# Mutations in an antibody Fv designed against a Bacillus 3'-5' exonuclease

Target, a 3'-5' exonuclease from Bacillus: MELFKGKVVCPMCHGNGLIFKAKIKNEETILYICDECDATWERDNAIRISNFIELSSVLKKSNSVYSDILNLGYDWYNE

Starting Fv, numbered sequentially along each chain: VH: DVQLVESGGGLVQPGGSRKLSCAASGFTSKVVGDHWVRQAPEKGLEWVAYISRKGKRKYYADTVKGRFTISRDNPKNTLFLQMTSLRSEDTAMYYCARSLRRDDVSHGGMEVWGAGTTVTVSS VL: DIQLTQSPASLAVSLGQRVTISCRASESVIFLGYDSLQWYQQKPGQPPKLLIYAASNLESGVPARFSGSGSGTDFSLNIHPVEEDDIAMYFCQQHHGESYTFGGGTKLEIK

A model of the two together, with the target as the first chain:
Amino acid sequence: MELFKGKVVCPMCHGNGLIFKAKIKNEETILYICDECDATWERDNAIRISNFIELSSVLKKSNSVYSDILNLGYDWYNE
Amino acid sequence: DVQLVESGGGLVQPGGSRKLSCAASGFTSKVVGDHWVRQAPEKGLEWVAYISRKGKRKYYADTVKGRFTISRDNPKNTLFLQMTSLRSEDTAMYYCARSLRRDDVSHGGMEVWGAGTTVTVSS
Amino acid sequence: DIQLTQSPASLAVSLGQRVTISCRASESVIFLGYDSLQWYQQKPGQPPKLLIYAASNLESGVPARFSGSGSGTDFSLNIHPVEEDDIAMYFCQQHHGESYTFGGGTKLEIK
Repeated sequence: MELFKGKVVCPMCHGNGLIFKAKIKNEETILYICDECDATWERDNAIRISNFIELSSVLKKSNSVYSDILNLGYDWYNE
Repeated sequence: DVQLVESGGGLVQPGGSRKLSCAASGFTSKVVGDHWVRQAPEKGLEWVAYISRKGKRKYYADTVKGRFTISRDNPKNTLFLQMTSLRSEDTAMYYCARSLRRDDVSHGGMEVWGAGTTVTVSS
Repeated sequence: DIQLTQSPASLAVSLGQRVTISCRASESVIFLGYDSLQWYQQKPGQPPKLLIYAASNLESGVPARFSGSGSGTDFSLNIHPVEEDDIAMYFCQQHHGESYTFGGGTKLEIK
């Protein structure tokens, strides 16, 4: 996992996206989402090229839309 | 198939301003970000600026910081370079270029290039 | 910024010969577990075209006579056998942090 000023960079974007912690409104599930390419991970210890998921697929499964995503911040790695 | 077409070049006096545009078409690969790259006559390539897909990150070469602004209009699939305080050293062919996720990942390269538009700064 | 130094600045070779173009980085270009170093070809009057990504991977549609090698700070582009269509400028490029850098270029001509 690569960091830029304590924030996790997205491996799918060659480091030009940052990964924020998120949840879908009215759900308990925590997600980790690239703010540029929407690559998504369900675990904070598995941010790798091999195990990303498309945010659109996650939203379809939960019958949610992009506006239902709550941004919980970028500093989650240091918590 | 992604295509990039630049426009807005031409002759401008030192100290002047010019805005370049780059129209993109095609949707076969996921965009990571876009660049302006310039090439002075008989010279090599010089990276000028980068803007990420959603515009959250913008980077500039030291030679243009404070004078050039990169921007994008995603609904129109268009990239811009606003140039101000132009100098004779800014005379070049200006290319737009696009970085893509190929096979799910970007490797930091520029996969698609336009044909370029020429800016000439001359009194 | 990471500086990229290419050598030679120019060369002329006979058809069928092997060409090796060098790119040296002032610092390691390893990022995200691999060498983030690309090679481009620019034919006269044309925009650049990506040939090699991540040091050694051929871009789709690039002939197998092109190859890339090296790691860390020292990289090479190889062309064998050289064909007339290979008359061009060749550039290496890296991305690290907030900066993209090109090498100075190498001009290839046929004798």

None of these binders was made or assayed; all structures and binding effects were predicted.

## VH Y50K and VH V105P

With Y to K at position 50 and V to P at position 105 of VH, predicted binding weakened sharply. VH Y50 had hydrogen-bonded to target N16, and VH V105 had rested against target M12 and I49. The mutant could not be placed reliably on the target, and the starting Fv remained the parent sequence.

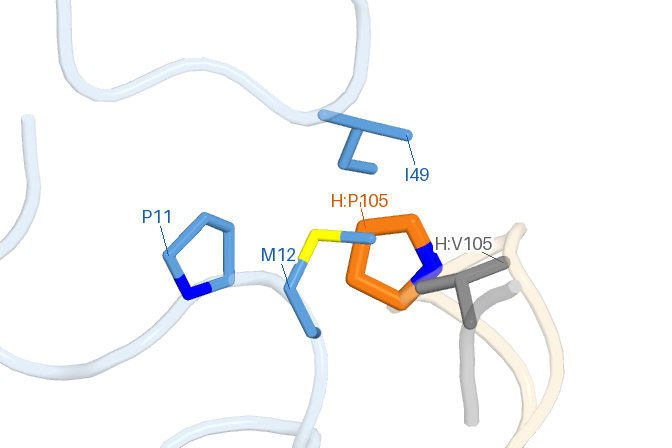
VH V105P overlaid on the parent pose near target P11, M12 and I49, with the old side chain gray, the new one orange and target residues blue. The close-ups each come from a single predicted structure, whose polar contacts are dashed; a bond that most other predictions lack is treated as absent in the text.

## VH R101V and VL G97F

The binder was modified through R to V at VH position 101 and G to F at VL position 97, and its predicted affinity rose. In CDR-H3, valine kept the contact with target M12 but gave up C37 and a salt bridge to E54. In CDR-L3, glycine had only grazed target N16, whereas phenylalanine lay against target residues L3 and F4. Added nonpolar packing may have outweighed the losses, although neither mutation was isolated. Both were carried forward.

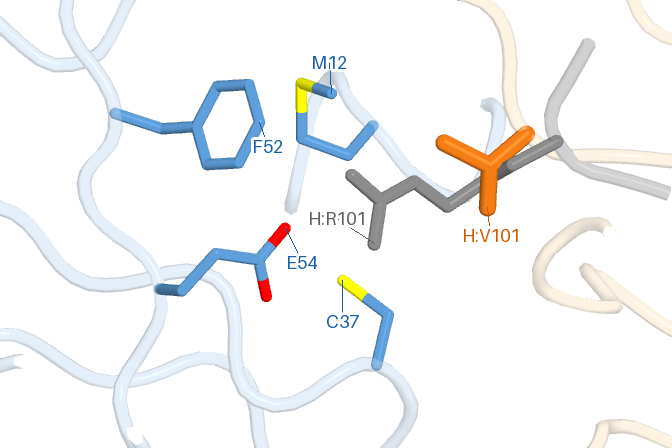
VH R101V with target M12, C37, F52 and E54.

## VH V32L and VL E98G

Binding was modelled for V to L at VH position 32 and E to G at VL position 98, which together hurt it severely. The CDR-H1 valine had sat against target C13 and H14, and the CDR-L3 glutamate against F4. No dependable complex emerged to show what replaced these contacts.

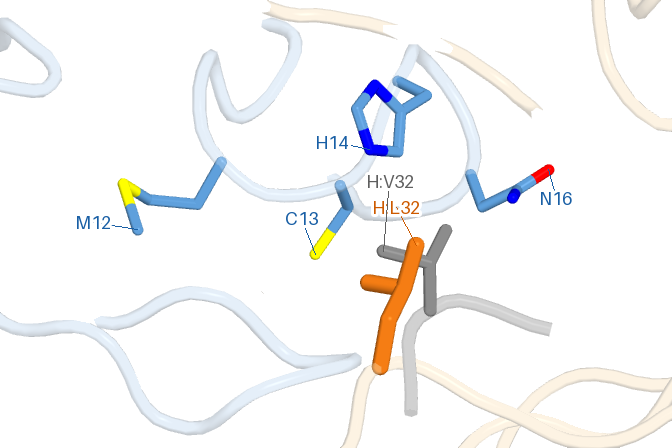
VH V32L with target M12, C13, H14 and N16.

## VH Y59K and VL F31A

Compared with the parent sequence, Y to K at VH position 59 and F to A at VL position 31 produced much looser predicted binding. The CDR-H2 lysine hydrogen-bonded to target N16, which tyrosine had scarcely reached. In CDR-L1, however, alanine lost nearly all of the ring's packing against target E2 and G15, possibly the greater effect.

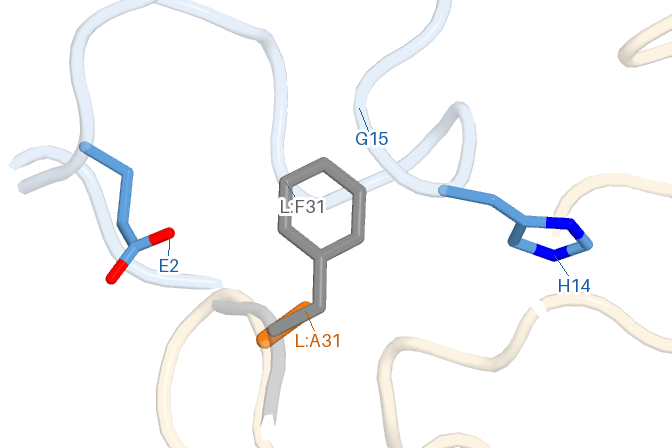
VL F31A with target E2, H14 and G15.

## VL F31L and VL S36T

After F to L at position 31 and S to T at position 36 of VL, predicted binding went up. Leucine kept the contact with target E2 but not G15, and neither residue at VL position 36 engaged the target steadily. The benefit may have been indirect, since VH H107 and VL H95 gained hydrogen bonds to target H14, and VL Y34 reached target I49. This mutant became the parent sequence.

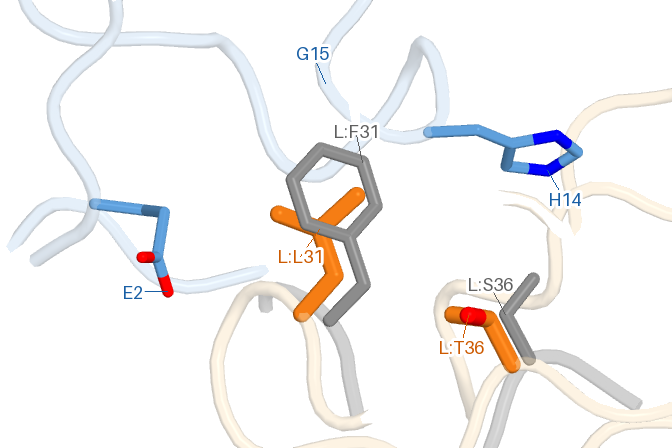
VL F31L and VL S36T with target E2, H14 and G15.

## VH K54G and VL G33R

With K to G at VH position 54 and G to R at VL position 33, computed binding weakened greatly, and no reliable pose was found. The CDR-H2 lysine had contacted target E36 and formed a salt bridge with D38, which glycine cannot supply. VL G33 had only brushed target E2.

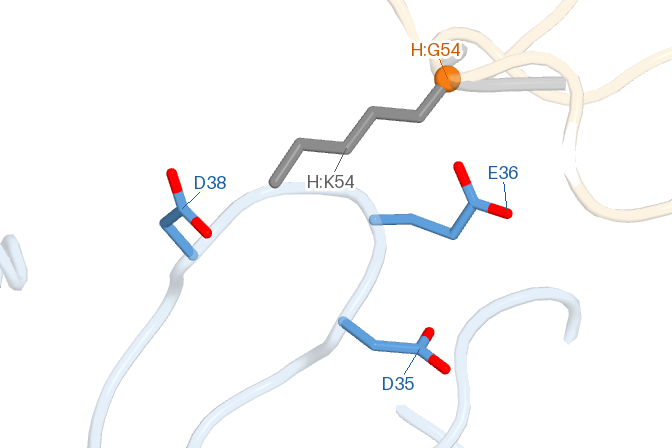
VH K54G overlaid on the parent pose near target D35, E36 and D38.

## VH S52Y and VH R57I

VH was altered through S to Y at position 52 and R to I at position 57, and predicted affinity fell steeply. In CDR-H2, serine had hydrogen-bonded to target E36, while arginine had paired with D35 and E36 and leaned on L18. The mutant's placement was uncertain, but a bulky ring and an uncharged side chain plausibly suited this acidic patch poorly.

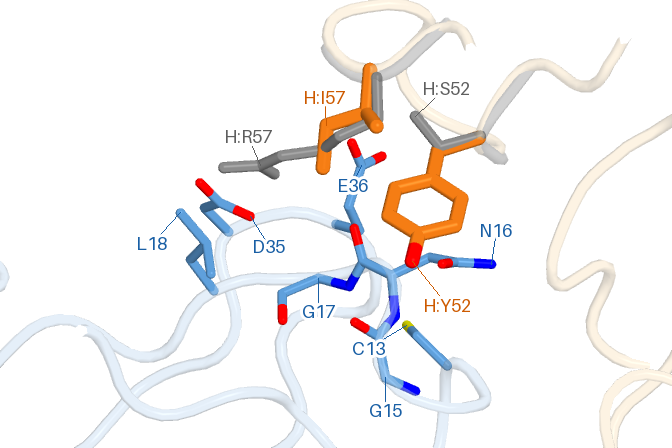
VH S52Y and VH R57I overlaid on the parent pose near target N16, L18, D35 and E36.

## VL F97V

Binding was computed for F to V at VL position 97, which hurt it greatly. Phenylalanine had spanned target E2 and F4, whereas valine reached only F4. Despite some gains elsewhere, the hydrogen bond from VH H107 to target H14 and the salt bridge from VH R57 to target E36 also disappeared. Together with the earlier replacement of glycine, this suggested that the site favored a large side chain.

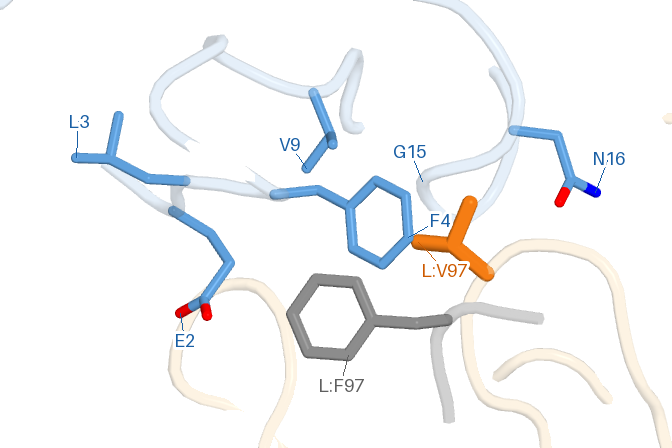
VL F97V with target E2, L3, F4 and V9.

## VH R53F and VH S99H

Relative to the parent sequence, R to F at position 53 and S to H at position 99 of VH gave far looser predicted binding. Arginine had skimmed target E36 and C37, and phenylalanine bonded to E36 through its backbone. VH position 99 stayed at the fringe of target H14, but VH H107 lost its hold on that residue, perhaps crowded by the new histidine.

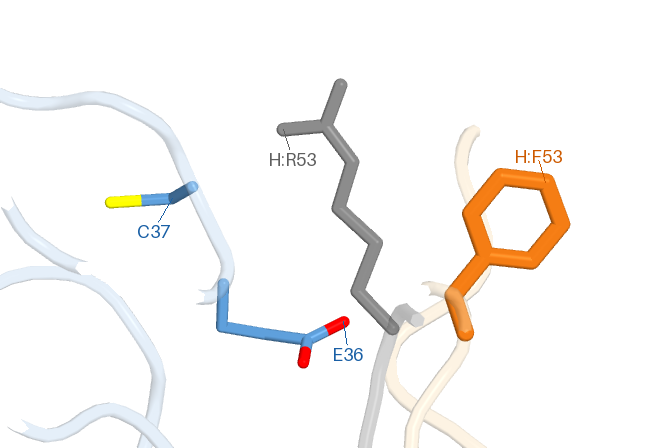
VH R53F with target E36 and C37.

## VH S106K

After S to K at VH position 106, predicted binding went down sharply. The CDR-H3 serine had lightly touched target P11, H14 and I49, while lysine found no lasting partner. VL Y34 lost target I49, and VL H95 lost its bond to the target H14 backbone, suggesting that the long, charged side chain unsettled its neighbors.

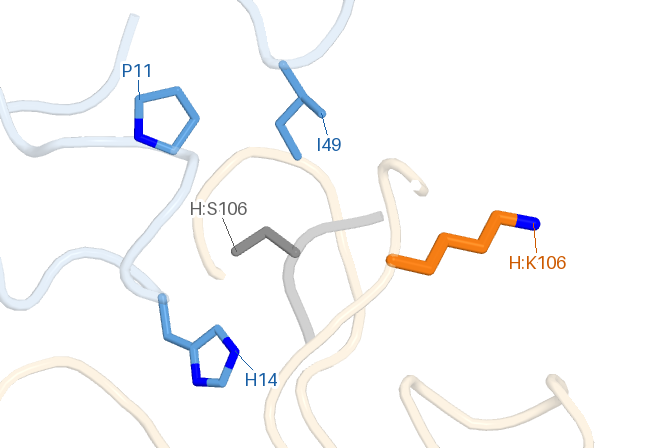
VH S106K with target P11, H14 and I49.

## VH V101D

With V to D at VH position 101, modelled binding weakened. Valine had packed against target M12, which aspartate hardly reached, and two hydrogen bonds to target H14 were lost elsewhere. A short carboxylate probably made a poorer partner for the nonpolar methionine.

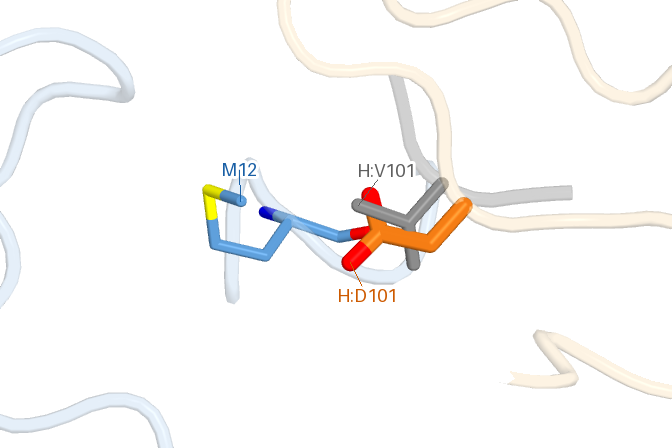
VH V101D with target M12.

## VH V32L and VH K54F

VH was modified through V to L at position 32 and K to F at position 54, and expected affinity fell heavily. No trustworthy pose resulted. Leucine may have fitted less well than valine against target C13 and H14, and phenylalanine could not replace the lysine's salt bridge to target D38.

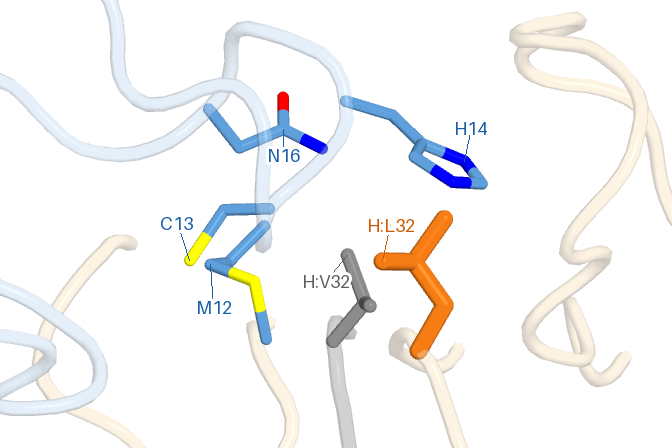
VH V32L with target M12, C13, H14 and N16.

## VL L32Y

Binding was modelled for L to Y at VL position 32, which helped it. This CDR-L1 tyrosine kept the leucine's contacts with target E2, V9 and P11, reached M1, and added hydrogen bonds to the backbone of E2 and V9. A ring tipped with a hydroxyl appeared to suit this mix of nonpolar surface and exposed backbone. The mutation joined the parent sequence.

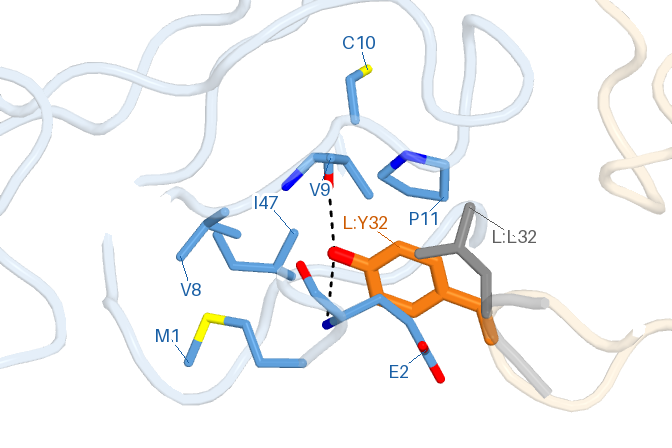
VL L32Y with target M1, E2, V9 and P11.

## VL H95L

Set against the parent sequence, H to L at VL position 95 produced much looser computed binding. The CDR-L3 histidine had lain against target H14 and hydrogen-bonded to its backbone and to N16. A leucine side chain can form neither bond, which may explain why the mutant lacked a convincing pose.

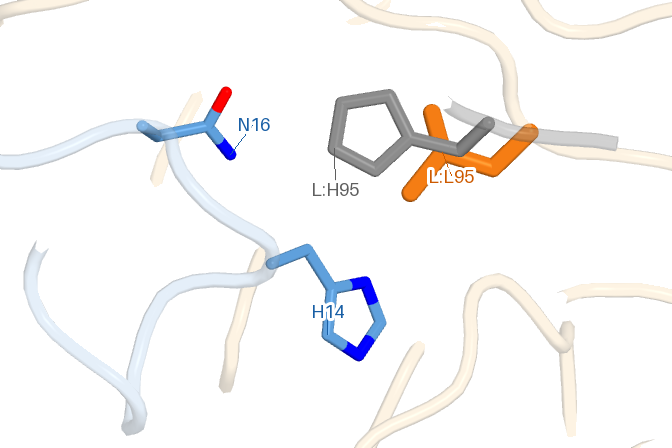
VL H95L with target H14 and N16.

## VH H107L

Following H to L at VH position 107, predicted binding went down. The CDR-H3 histidine had both packed against and hydrogen-bonded to target H14, whereas leucine made only glancing contact. This site too seemed to prefer a polar ring.

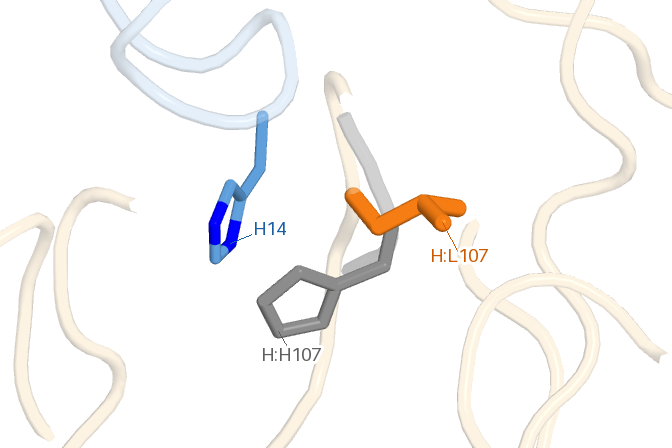
VH H107L with target H14.

## VH R53G and VL Y100R

With R to G at VH position 53 and Y to R at VL position 100, predicted binding weakened markedly. Glycine traded packing against target C37 for a backbone hydrogen bond to E36, and VL R100 kept the tyrosine's bond to target N16. These local changes explained little, but VH K30 also lost a salt bridge to target E54, and VH V32 withdrew from target C13 and H14.

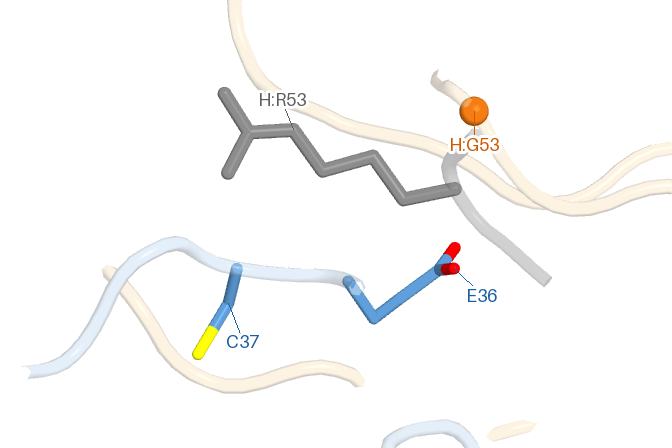
VH R53G with target E36 and C37.

## VH V32I and VH K56R

VH was changed through V to I at position 32 and K to R at position 56, and computed affinity fell sharply. Valine had contacted target C13 and H14, and lysine had lain along D35 and E36. Both conservative mutations added bulk, but without a reliable pose, crowding remained a conjecture.

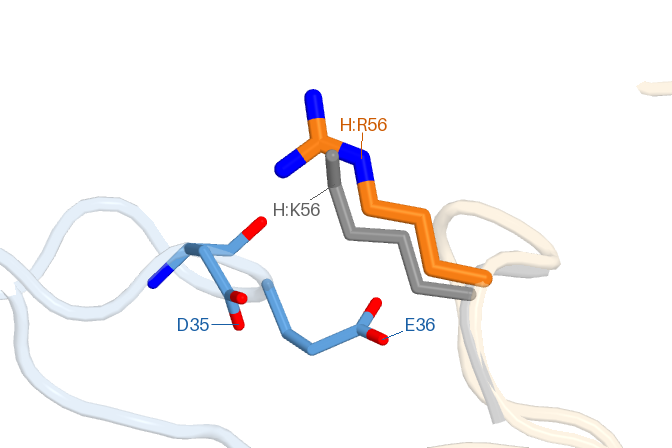
VH K56R overlaid on the parent pose near target D35 and E36.

## VL E98P

Binding was computed for E to P at VL position 98, which hurt it severely. Glutamate had rested against target F4, and proline kept only a trace of that contact. This alone hardly explained so large an effect; proline may also have constrained CDR-L3.

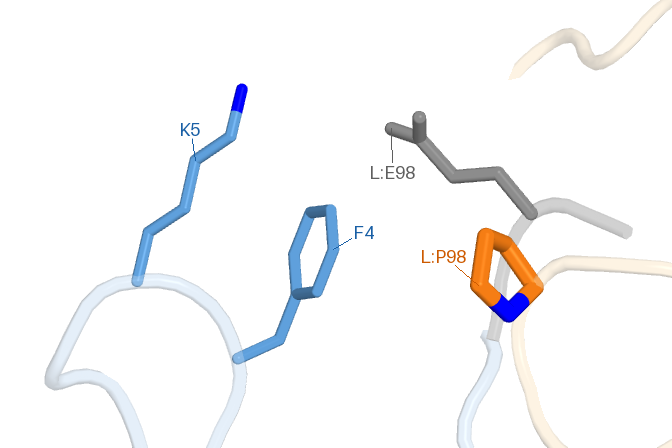
VL E98P with target F4 and K5.

## The final sequence and what the predictions favored

The best design combined VH R101V with VL F31L, L32Y, S36T and G97F. It was predicted to bind far better than the starting Fv, with a confidently modelled interface.

Final Fv: VH: DVQLVESGGGLVQPGGSRKLSCAASGFTSKVVGDHWVRQAPEKGLEWVAYISRKGKRKYYADTVKGRFTISRDNPKNTLFLQMTSLRSEDTAMYYCARSLVRDDVSHGGMEVWGAGTTVTVSS VL: DIQLTQSPASLAVSLGQRVTISCRASESVILYGYDTLQWYQQKPGQPPKLLIYAASNLESGVPARFSGSGSGTDFSLNIHPVEEDDIAMYFCQQHHFESYTFGGGTKLEIK

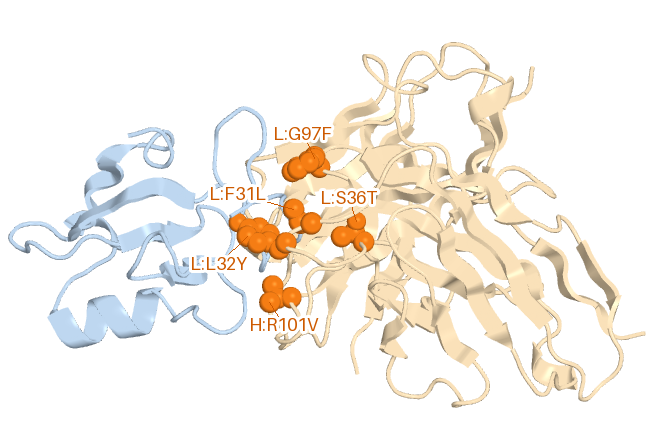
The final complex, with the target pale blue, the binder pale orange and side chains that differ from the start as orange spheres.

At the target's acidic D35, E36 and D38, the predictions favored a basic, polar CDR-H2 bearing VH S52, K54, K56 and R57. Around target H14 and N16, they favored hydrogen-bonding histidines at VL 95 and VH 107, accompanied by VH Y50 and VL Y100. The target's N-terminal stretch was best covered by large aromatics, VL Y32 and F97, and target M12 by a small nonpolar residue at VH 101.

The predictions disfavored leucine in place of either histidine, aspartate at VH 101, lysine at VH 106, valine at VL 97 and proline at VL 98. Enlarging VH V32, trimming VL 31 to alanine and removing positive charge from CDR-H2 also fared poorly, although each was seen only alongside a second mutation.